# Antibody Fv design against an SseB N-terminal domain-containing protein

Target, an SseB protein N-terminal domain-containing protein from Pseudonocardiales: MEDRPVIPPMVYLACDSVDGDDFIVHVRATKDDERAVFVYSAYDRLLNCCGPHQRWVVLPTRNLERVAEHVHFDMILIDIEMPEELRRKAA

Starting Fv, with heavy (HC) and light (LC) chains each numbered sequentially: VH: QVQLVQSGAEVKKPGSSVKVSCRASGGILSNFLLSWVRQAPGQGLEWMGGINTVSGTAHYAQKFQGRVTITADASTSTAYMELSSLRSEDTAVYYCARVLRIKVAGSPHYLSLLIYWGQGTLVTVSS VL: AIRMTQSPSSVSASVGDRVTITCRASQSDGFLLAWYQQKPGKAPKLLIYSNTTLASGVPSRFSGSGSGTDFTLTISSLQPEDFATYYCQQSEGYPVTFGPGTKVDIK

A model of the two together, with the target as the first chain:
């Protein structure tokens, strides 16, 4: 069987805002008081899970742990659907 | 950079208890997931348990259930692991580590990663 | 509970050798696996997560592969700093399970 990566080398990180190189990561508290960030393996996956108005940045997958240096979170959710009520609307 | 700094080495007698501390330094927030792992001389890594430092909810490996207590004090950014009824086979280096969990759509399970480790605390149990 | 085995338990190798370490899980419930490197007297260091993703700062000579119950770690050209013990790891919710380790020694 040919080996396949579970997660591609580049991912989309969902953000509340993006302004040049500055961005604010979207962080959601879970019911167990864990903080989660949302990451997507492809642009079409981000569109399907978050809708067309979701802001994002692209970064190498290996750098996800570096995001934790700037943003406190406990959990990375990969390709998980953003609840409809939390999705961004048109600007 | 956040670091985990553990308390110093201890020498204990059989039947006693030990309490190892793990303090987050370098500006880390008090709310994160932490695990305790030990390693006896010449042996592999053995997970003992973990804690959510915000809720105080702890989980223990079955082997240590009843002998280990893991707690956290958010005001000092410090977690503690206490092991009771010590025996010689409890001689080991005890590590704390920050946990980061990953969940992928279509996978039934989380992967808990131990991304940052403390320096370790040698506990020697001898008479 | 998940049981992990590793093969070989140790390997003697020379600088420049290709080294392959295998990890086998007792259940096919772990789609995601991590690898750690530990040098004597030091804490373990995360090397690979999610089967194939290199942690930050890990050289590209390391690679991970596999799925289901069988996983491998490969060092394409062994370097002096790679002589260490390597552990695989899975988790099921909160419990964490480590493999027994594979020691890579200089020949």
């Amino acid at each position: 069987m040919e080996d396949r990566p579970v997660i591609p080398p580049m991912v989309y990180l969902a953000c509340d805002s993006v302004d040049g190189d500055d961005f604010i990561v979207h962080v959601r508290a879970t019911k167990d008081d864990e903080r989660a960030v949302f990451v997507y393996s492809a642009y079409d996956r981000l569109l399907n899970c978050c809708g067309p108005h979701q802001r994002w940045v692209v970064l190498p997958t290996r750098n996800l742990e570096r995001v934790a240096e700037h943003v406190h979170f406990d959990m990375i959710l990969i390709d998980i659907e953003m609840p409809e009520e939390l999705r961004r609307k048109a600007a | 950079q956040v670091q985990l700094v553990q308390s110093g080495a201890e020498v204990k007698k059989p039947g006693s208890s030990v309490k190892v501390s793990c303090r987050a330094s370098g500006g880390i927030l008090s709310n994160f997931l932490l695990s305790w792992v030990r390693q006896a001389p010449g042996q592999g890594l053995e997970w003992m348990g973990g804690i959510n430092t915000v809720s105080g909810t702890a989980h223990y490996a079955q082997k240590f259930q009843g002998r280990v207590t893991i707690t956290a004090d958010a005001s000092t950014s410090t977690a503690y692991m206490e092991l009771s009824s010590l025996r010689s086979e409890d001689t080991a280096v005890y590590y704390c580590a920050r946990v980061l969990r990953i969940k992928v759509a279509g996978s039934p399970h989380y992967l808990s990663l131990l991304i940052y480790w403390g320096q370790g605390t040698l506990v020697t149990v001898s008479s | 509970a998940i049981r992990m085995t590793q093969s070989p338990s140790s390997v003697s190798a020379s600088v420049g050798d290709r080294v392959t370490i295998t990890c086998r899980a007792s259940q096919s419930d772990g789609f995601l696996l991590a690898w750690y490197q530990q040098k004597p007297g030091k804490a373990p260091k995360l090397l690979i997560y999610s089967n194939t993703t290199l942690a930050s700062g890990v050289p590209s000579r390391f690679s991970g592969s596999g799925s289901g119950t069988d996983f491998t770690l490969t060092i394409s050209s062994l370097q002096p700093e790679d002589f260490a013990t390597y552990y695989c790891q899975q988790s099921e919710g909160y419990p964490v399970t480590f493999g027994p380790g594979t020691k890579v020694d200089i020949k």

All structures and binding outcomes here are computed predictions, not measurements.

## HC Leu100Ala and LC Leu54Arg

HC Leu100, in CDR-H3, rests against target Phe73, Asp74 and Ile76. LC Leu54, in CDR-L2, touches target Arg62.

The predicted binding outlook is strongly negative, and the starting design remains the running best. The complex can no longer be modelled reliably. Alanine probably leaves a hydrophobic gap, and the new arginine may repel target Arg62, but either could be responsible.

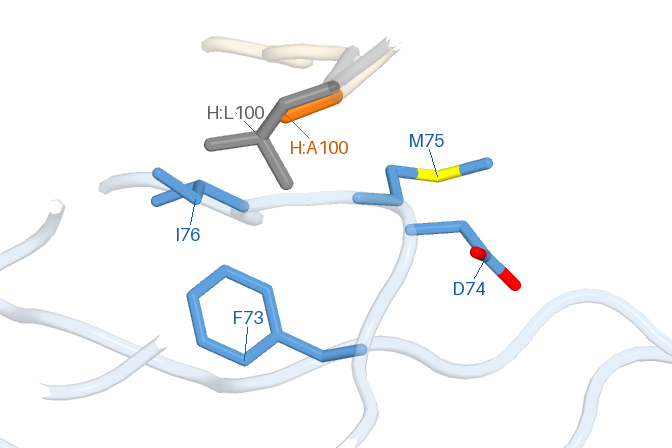
HC Leu100Ala beside target Phe73, Asp74, Met75 and Ile76, with the old side chain gray, the new one orange and target residues blue. Each close-up shows one of several predicted models, with close polar atoms joined by dashes; the text follows the consensus of the predictions, so the two can differ.

## HC Ile102Pro and LC Asn51Arg

HC Ile102 touches target Ile76 and Ile78, and its two neighbours pair with that strand through backbone hydrogen bonds. LC Asn51 has no consistent contact.

Introducing these replacements sharply decreases predicted affinity, so neither is kept. No dependable binding pose emerges. Proline may distort the strand pairing, though the arginine could also contribute.

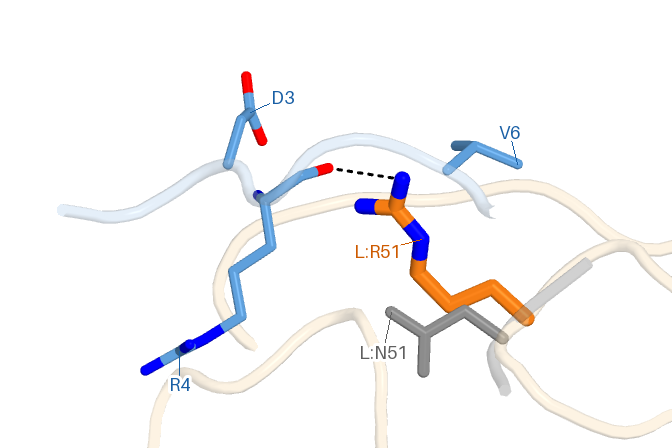
LC Asn51Arg with target Asp3, Arg4 and Val6.

## HC Val99Gln and LC Ser56His

HC Val99 grazes target Asp74. LC Ser56 hydrogen-bonds to target Glu65 and Arg66.

It seems from the prediction that this candidate binds less strongly than the running best, and it is dropped. HC Gln99 still only grazes Asp74. LC His56 adds hydrogen bonds to target Arg62 and Asn63 but loses the one to Arg66, while LC Tyr94 loses its bond to target Glu34. These exchanges do not clearly explain the decline.

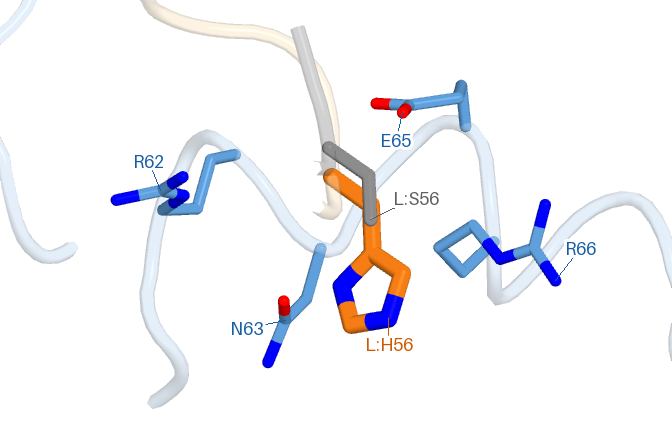
LC Ser56His with target Arg62, Asn63, Glu65 and Arg66.

## HC Asn31Arg and HC Leu33Ile

In CDR-H1, HC Asn31 touches target His72 and bonds to it through its own backbone. HC Leu33 lies against target Glu34 and Asp74.

If both replacements are applied, predicted binding goes up, making this the running best. HC Ile33 keeps leucine's contacts. HC Arg31 retains the His72 bond and forms a salt bridge with target Asp33, despite approaching the like-charged Arg35. Reaching this acidic patch may help, but neither replacement is tested alone.

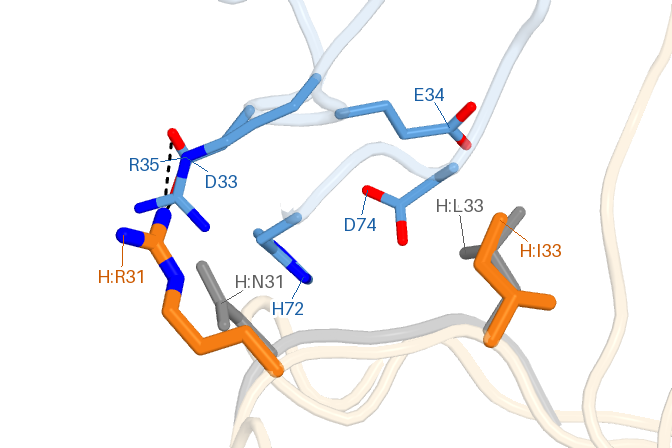
HC Asn31Arg and HC Leu33Ile with target Asp33, Glu34, Arg35, His72 and Asp74.

## HC Arg31Tyr, HC Phe32Asn and LC Gly30Glu

HC Arg31 contacts target Asp33, Arg35 and His72, while HC Phe32 brushes His72 and Asp74. LC Gly30 has no regular partner.

The predicted outlook is neutral, and the running best stands. HC Tyr31 and LC Glu30 make no lasting contact, but HC Asn32 hydrogen-bonds to His72 and touches Asp74, and HC Val54 meets Asp33. These gains may offset the loss of arginine, whose salt bridge appears dispensable.

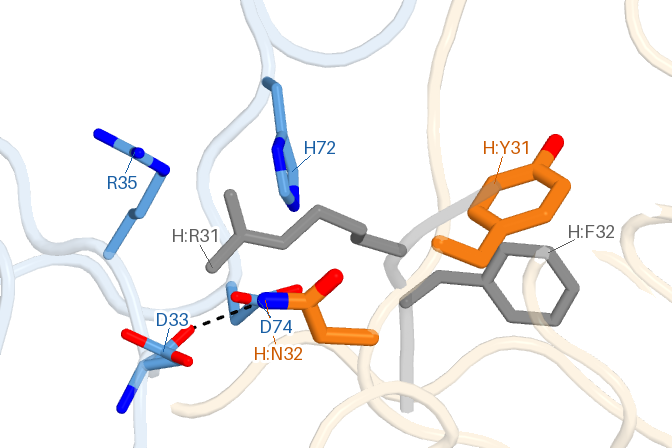
HC Arg31Tyr and HC Phe32Asn with target Asp33, Arg35, His72 and Asp74.

## HC Leu29His and LC Tyr49Lys

HC Leu29 leans on target His72. LC Tyr49, a framework residue, hydrogen-bonds to the backbone of target Thr61.

Introducing this pair leaves predicted affinity about unchanged, and it is not adopted. LC Lys49 keeps the Thr61 bond, touches target Arg62 and forms a salt bridge with Glu65. HC His29 loses its partner, and CDR-H3 gives up contacts with target Ile76 and Glu69. Gains and losses plausibly cancel.

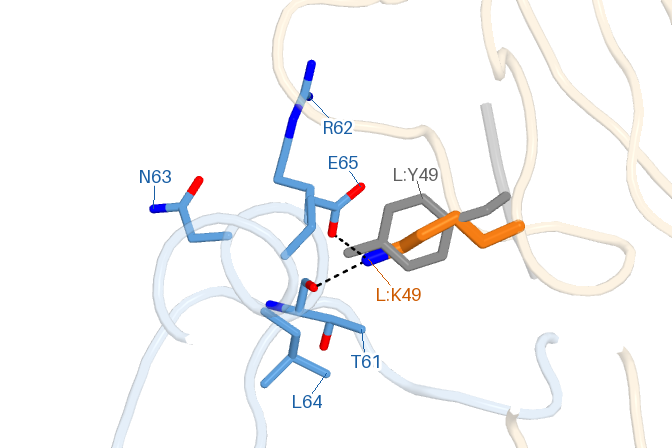
LC Tyr49Lys with target Thr61, Arg62, Asn63, Leu64 and Glu65.

## HC Ile33Arg, HC Tyr116His and LC Ser50Gln

HC Ile33 touches target Glu34 and Asp74, HC Tyr116 hydrogen-bonds to target Glu69, and LC Ser50 meets target Ile7.

This candidate is predicted to bind less strongly than the running best and is set aside. HC Arg33 gains a salt bridge with Glu34 but leaves Asp74. HC His116 touches Glu69 without the hydrogen bond, and LC Gln50 stays against Ile7. The added charge pair apparently cannot compensate for the lost contacts.

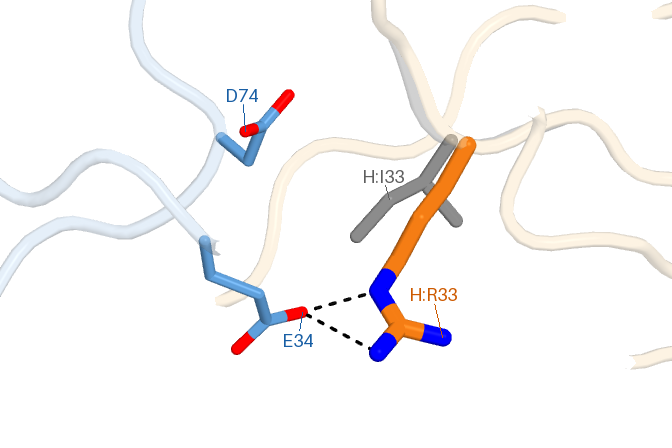
HC Ile33Arg with target Glu34 and Asp74.

## HC Val104Ile, HC Ser107Tyr and LC Thr53Ile

HC Val104 touches target Ile78, HC Ser107 has no stable contact, and LC Thr53 rests on target Thr61.

With these replacements, predicted binding rises, and all three enter the running best. HC Ile104 now also reaches target Pro5 and Ile7, HC Tyr107 lies against Arg4 and Pro5, and LC Ile53 adds Ile7. Together the larger side chains probably bury more of the target's largely nonpolar N-terminal loop, outweighing lost CDR-H3 contacts with target Ile76 and Glu69.

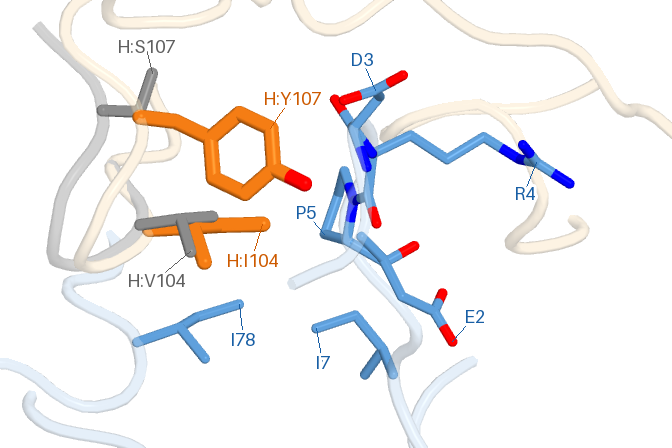
HC Val104Ile and HC Ser107Tyr with target Glu2, Asp3, Arg4, Pro5, Ile7 and Ile78.

## HC Ile102Phe and HC Tyr107Lys

HC Ile102 now only skims target Ile76 and Ile78. HC Tyr107 covers target Arg4 and Pro5.

The predicted outlook is negative, so the running best is retained. HC Phe102 reaches target Ile7, Ile76 and Ile78, but HC Lys107 finds no steady partner. Contacts with target helix residues Arg62, Glu65 and Arg66 also drop away. Lysine may suit the area near Arg4 poorly, or the bulky phenylalanine may shift the fit.

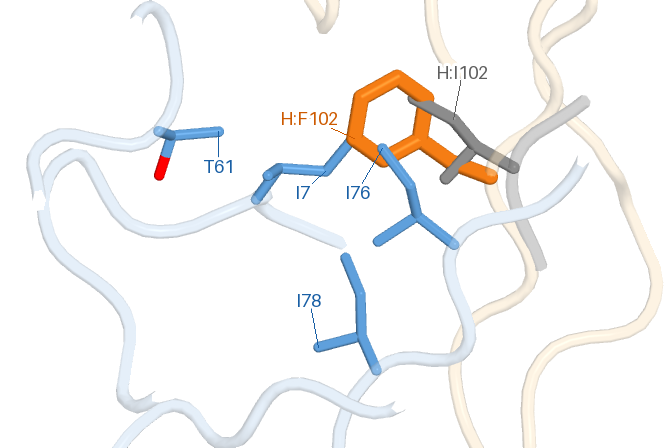
HC Ile102Phe with target Ile7, Thr61, Ile76 and Ile78.

## HC Val54Thr and LC Ser50Gly

HC Val54, in CDR-H2, just reaches target Asp33. LC Ser50 has no consistent contact at this stage.

Introducing these replacements increases predicted affinity, giving a new running best. HC Thr54 settles against Asp33, and LC Gly50 grazes target Ile7. HC Ile102 regains target Ile76 and HC Tyr116 engages Glu65 and Glu69, although some other helix contacts disappear. Threonine's polarity may suit the aspartate, and glycine may allow a closer fit.

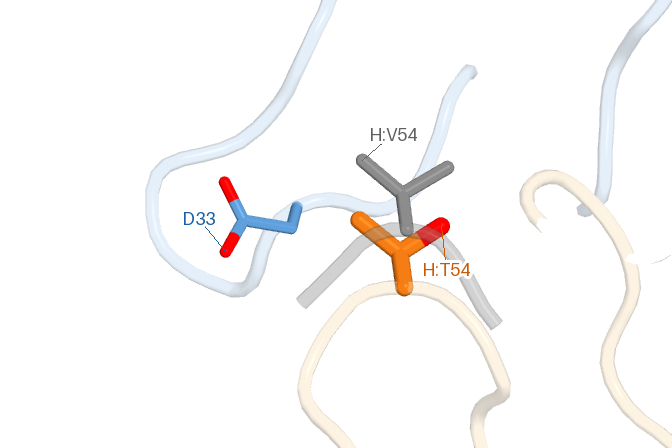
HC Val54Thr with target Asp33.

## HC Tyr116Pro and LC Gly50Ala

HC Tyr116 hydrogen-bonds to target Glu69 and the Glu65 backbone. LC Gly50 lightly contacts target Ile7.

In the prediction, this candidate binds less strongly than the running best, and it is discarded. Neither new residue holds a contact, and HC Ile102 lets go of target Ile76 and Ile78. Proline cannot supply tyrosine's hydrogen bonds and may reshape the base of CDR-H3. Alanine's share is unclear.

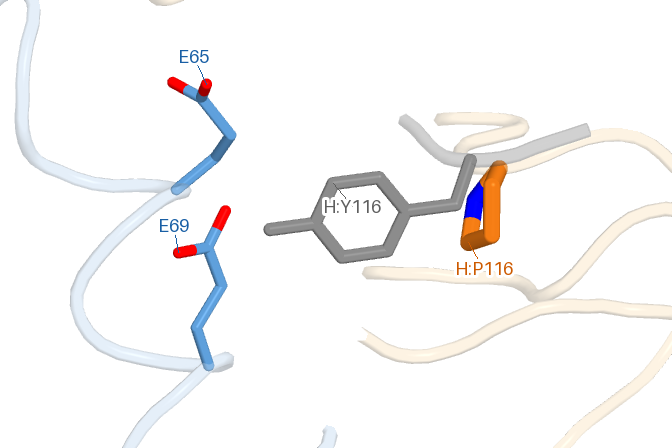
HC Tyr116Pro with target Glu65 and Glu69.

## HC Arg98Lys, HC Ile104Val and HC Ala105Val

HC Arg98 bonds to the backbones of target Ala68 and Phe73. HC Ile104 spans target Pro5, Ile7 and Ile78, while HC Ala105 pairs with the Ile78 backbone and touches Asp79.

If these replacements are applied, predicted binding goes down, so none is carried forward. HC Lys98 trades the Ala68 bond for a salt bridge with target Asp74, and HC Val105 adds Ile80. HC Val104 reaches only Ile78, and HC Tyr116 loses target Glu69. Shorter reach at HC 98 and 104 may be the cost.

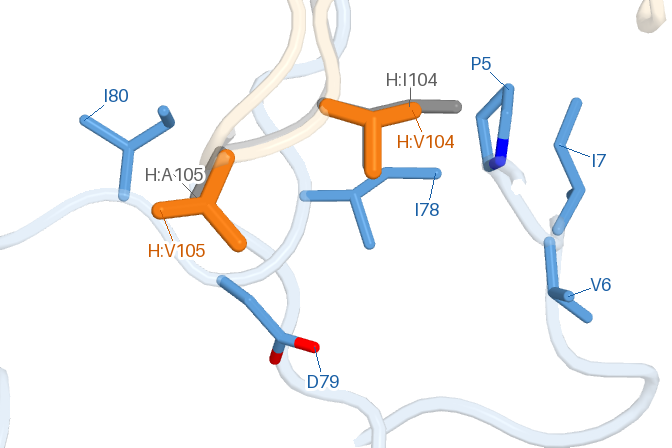
HC Ala105Val and HC Ile104Val with target Pro5, Val6, Ile7, Ile78, Asp79 and Ile80.

## HC Thr54Ala and LC Ala55Trp

HC Thr54 sits against target Asp33. The backbone of LC Ala55 hydrogen-bonds to target Arg62.

The predicted outlook is unfavorable, and the running best stays. HC Ala54 only brushes Asp33, and LC Trp55 touches target Glu65 but loses the Arg62 bond. HC Arg98 and HC Tyr116 lose bonds to target Ala68 and Glu69, respectively, suggesting that tryptophan crowds the helix.

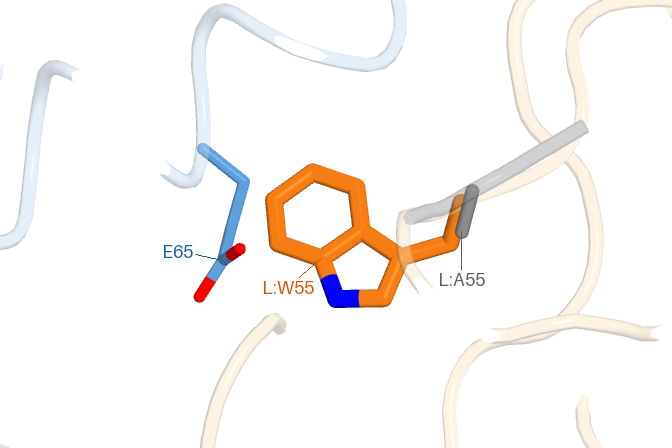
LC Ala55Trp with target Glu65.

## HC Pro108Trp, LC Leu32Lys and LC Ala55Arg

HC Pro108 has no steady partner. LC Leu32, in CDR-L1, covers target Arg4, Pro5 and Ile7, and LC Ala55 bonds to target Arg62.

Introducing the three replacements greatly decreases predicted affinity, and none is kept. HC Trp108 and LC Lys32 make no lasting contact. LC Arg55 forms a salt bridge with target Glu65, but the Arg62 bond and several neighbouring helix contacts vanish. Lost hydrophobic cover, crowding and a reshaped CDR-H3 could all contribute.

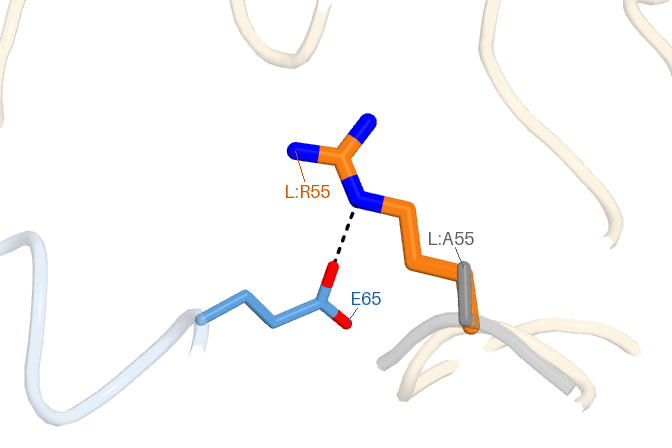
LC Ala55Arg with target Glu65.

## HC Thr54Ala, HC Tyr107Gly and LC Asn51Thr

HC Thr54 touches target Asp33, HC Tyr107 rests on target Pro5, and LC Asn51 skims target Arg4.

This candidate is expected to bind less strongly than the running best and is not retained. HC Ala54 maintains contact with Asp33, but HC Gly107 and LC Thr51 have no steady partners, and LC Gly66 loses its backbone bond to Arg4. A looser hold on the N-terminal loop is a likely reason.

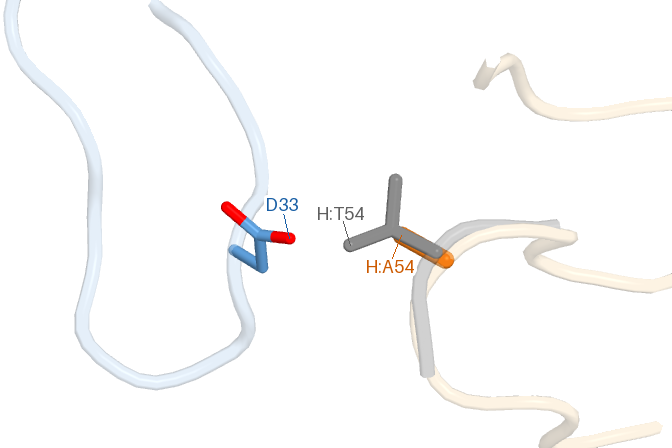
HC Thr54Ala with target Asp33.

## The resulting design

The overall best carries HC Asn31Arg, Leu33Ile, Val54Thr, Val104Ile and Ser107Tyr, with LC Ser50Gly and Thr53Ile. Its interface is confidently modelled, and it is predicted to bind far better than the starting Fv.

Final sequence: VH: QVQLVQSGAEVKKPGSSVKVSCRASGGILSRFILSWVRQAPGQGLEWMGGINTTSGTAHYAQKFQGRVTITADASTSTAYMELSSLRSEDTAVYYCARVLRIKIAGYPHYLSLLIYWGQGTLVTVSS VL: AIRMTQSPSSVSASVGDRVTITCRASQSDGFLLAWYQQKPGKAPKLLIYGNTILASGVPSRFSGSGSGTDFTLTISSLQPEDFATYYCQQSEGYPVTFGPGTKVDIK

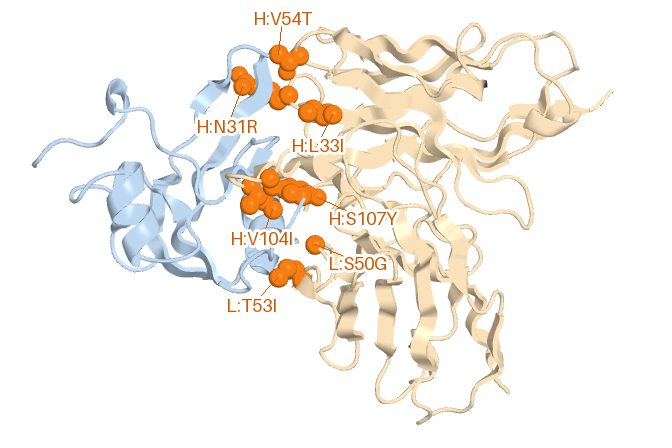
The whole final complex, with the target pale blue, the binder pale orange and side chains that differ from the start as orange spheres.

## What this target wants

The predictions favor an extended CDR-H3 in which HC Arg101, Lys103 and Ala105 pair through their backbones with target Asp74, Ile76 and Ile78, and HC Arg101 forms a salt bridge with target Glu34. Aliphatic side chains at HC 100, 102 and 104 cover the strand's nonpolar face. The target's N-terminal loop favors hydrophobic cover from HC Ile104, HC Tyr107, LC Leu32 and LC Ile53.

Along the target helix, the predictions favor hydrogen bonds from HC Arg98 and HC Tyr116, with small residues at LC 50, 55 and 56. Near target Asp33 and Glu34, they favor threonine at HC 54 and isoleucine at HC 33. The HC Arg31 salt bridge is absent from the final model.

Because replacements come in groups, individual effects remain inferences. Still, the predictions argue against proline at HC 102 or 116, bulk at LC 55, stripping hydrophobic cover from the strand or N-terminal loop, and adding salt bridges at the expense of existing contacts.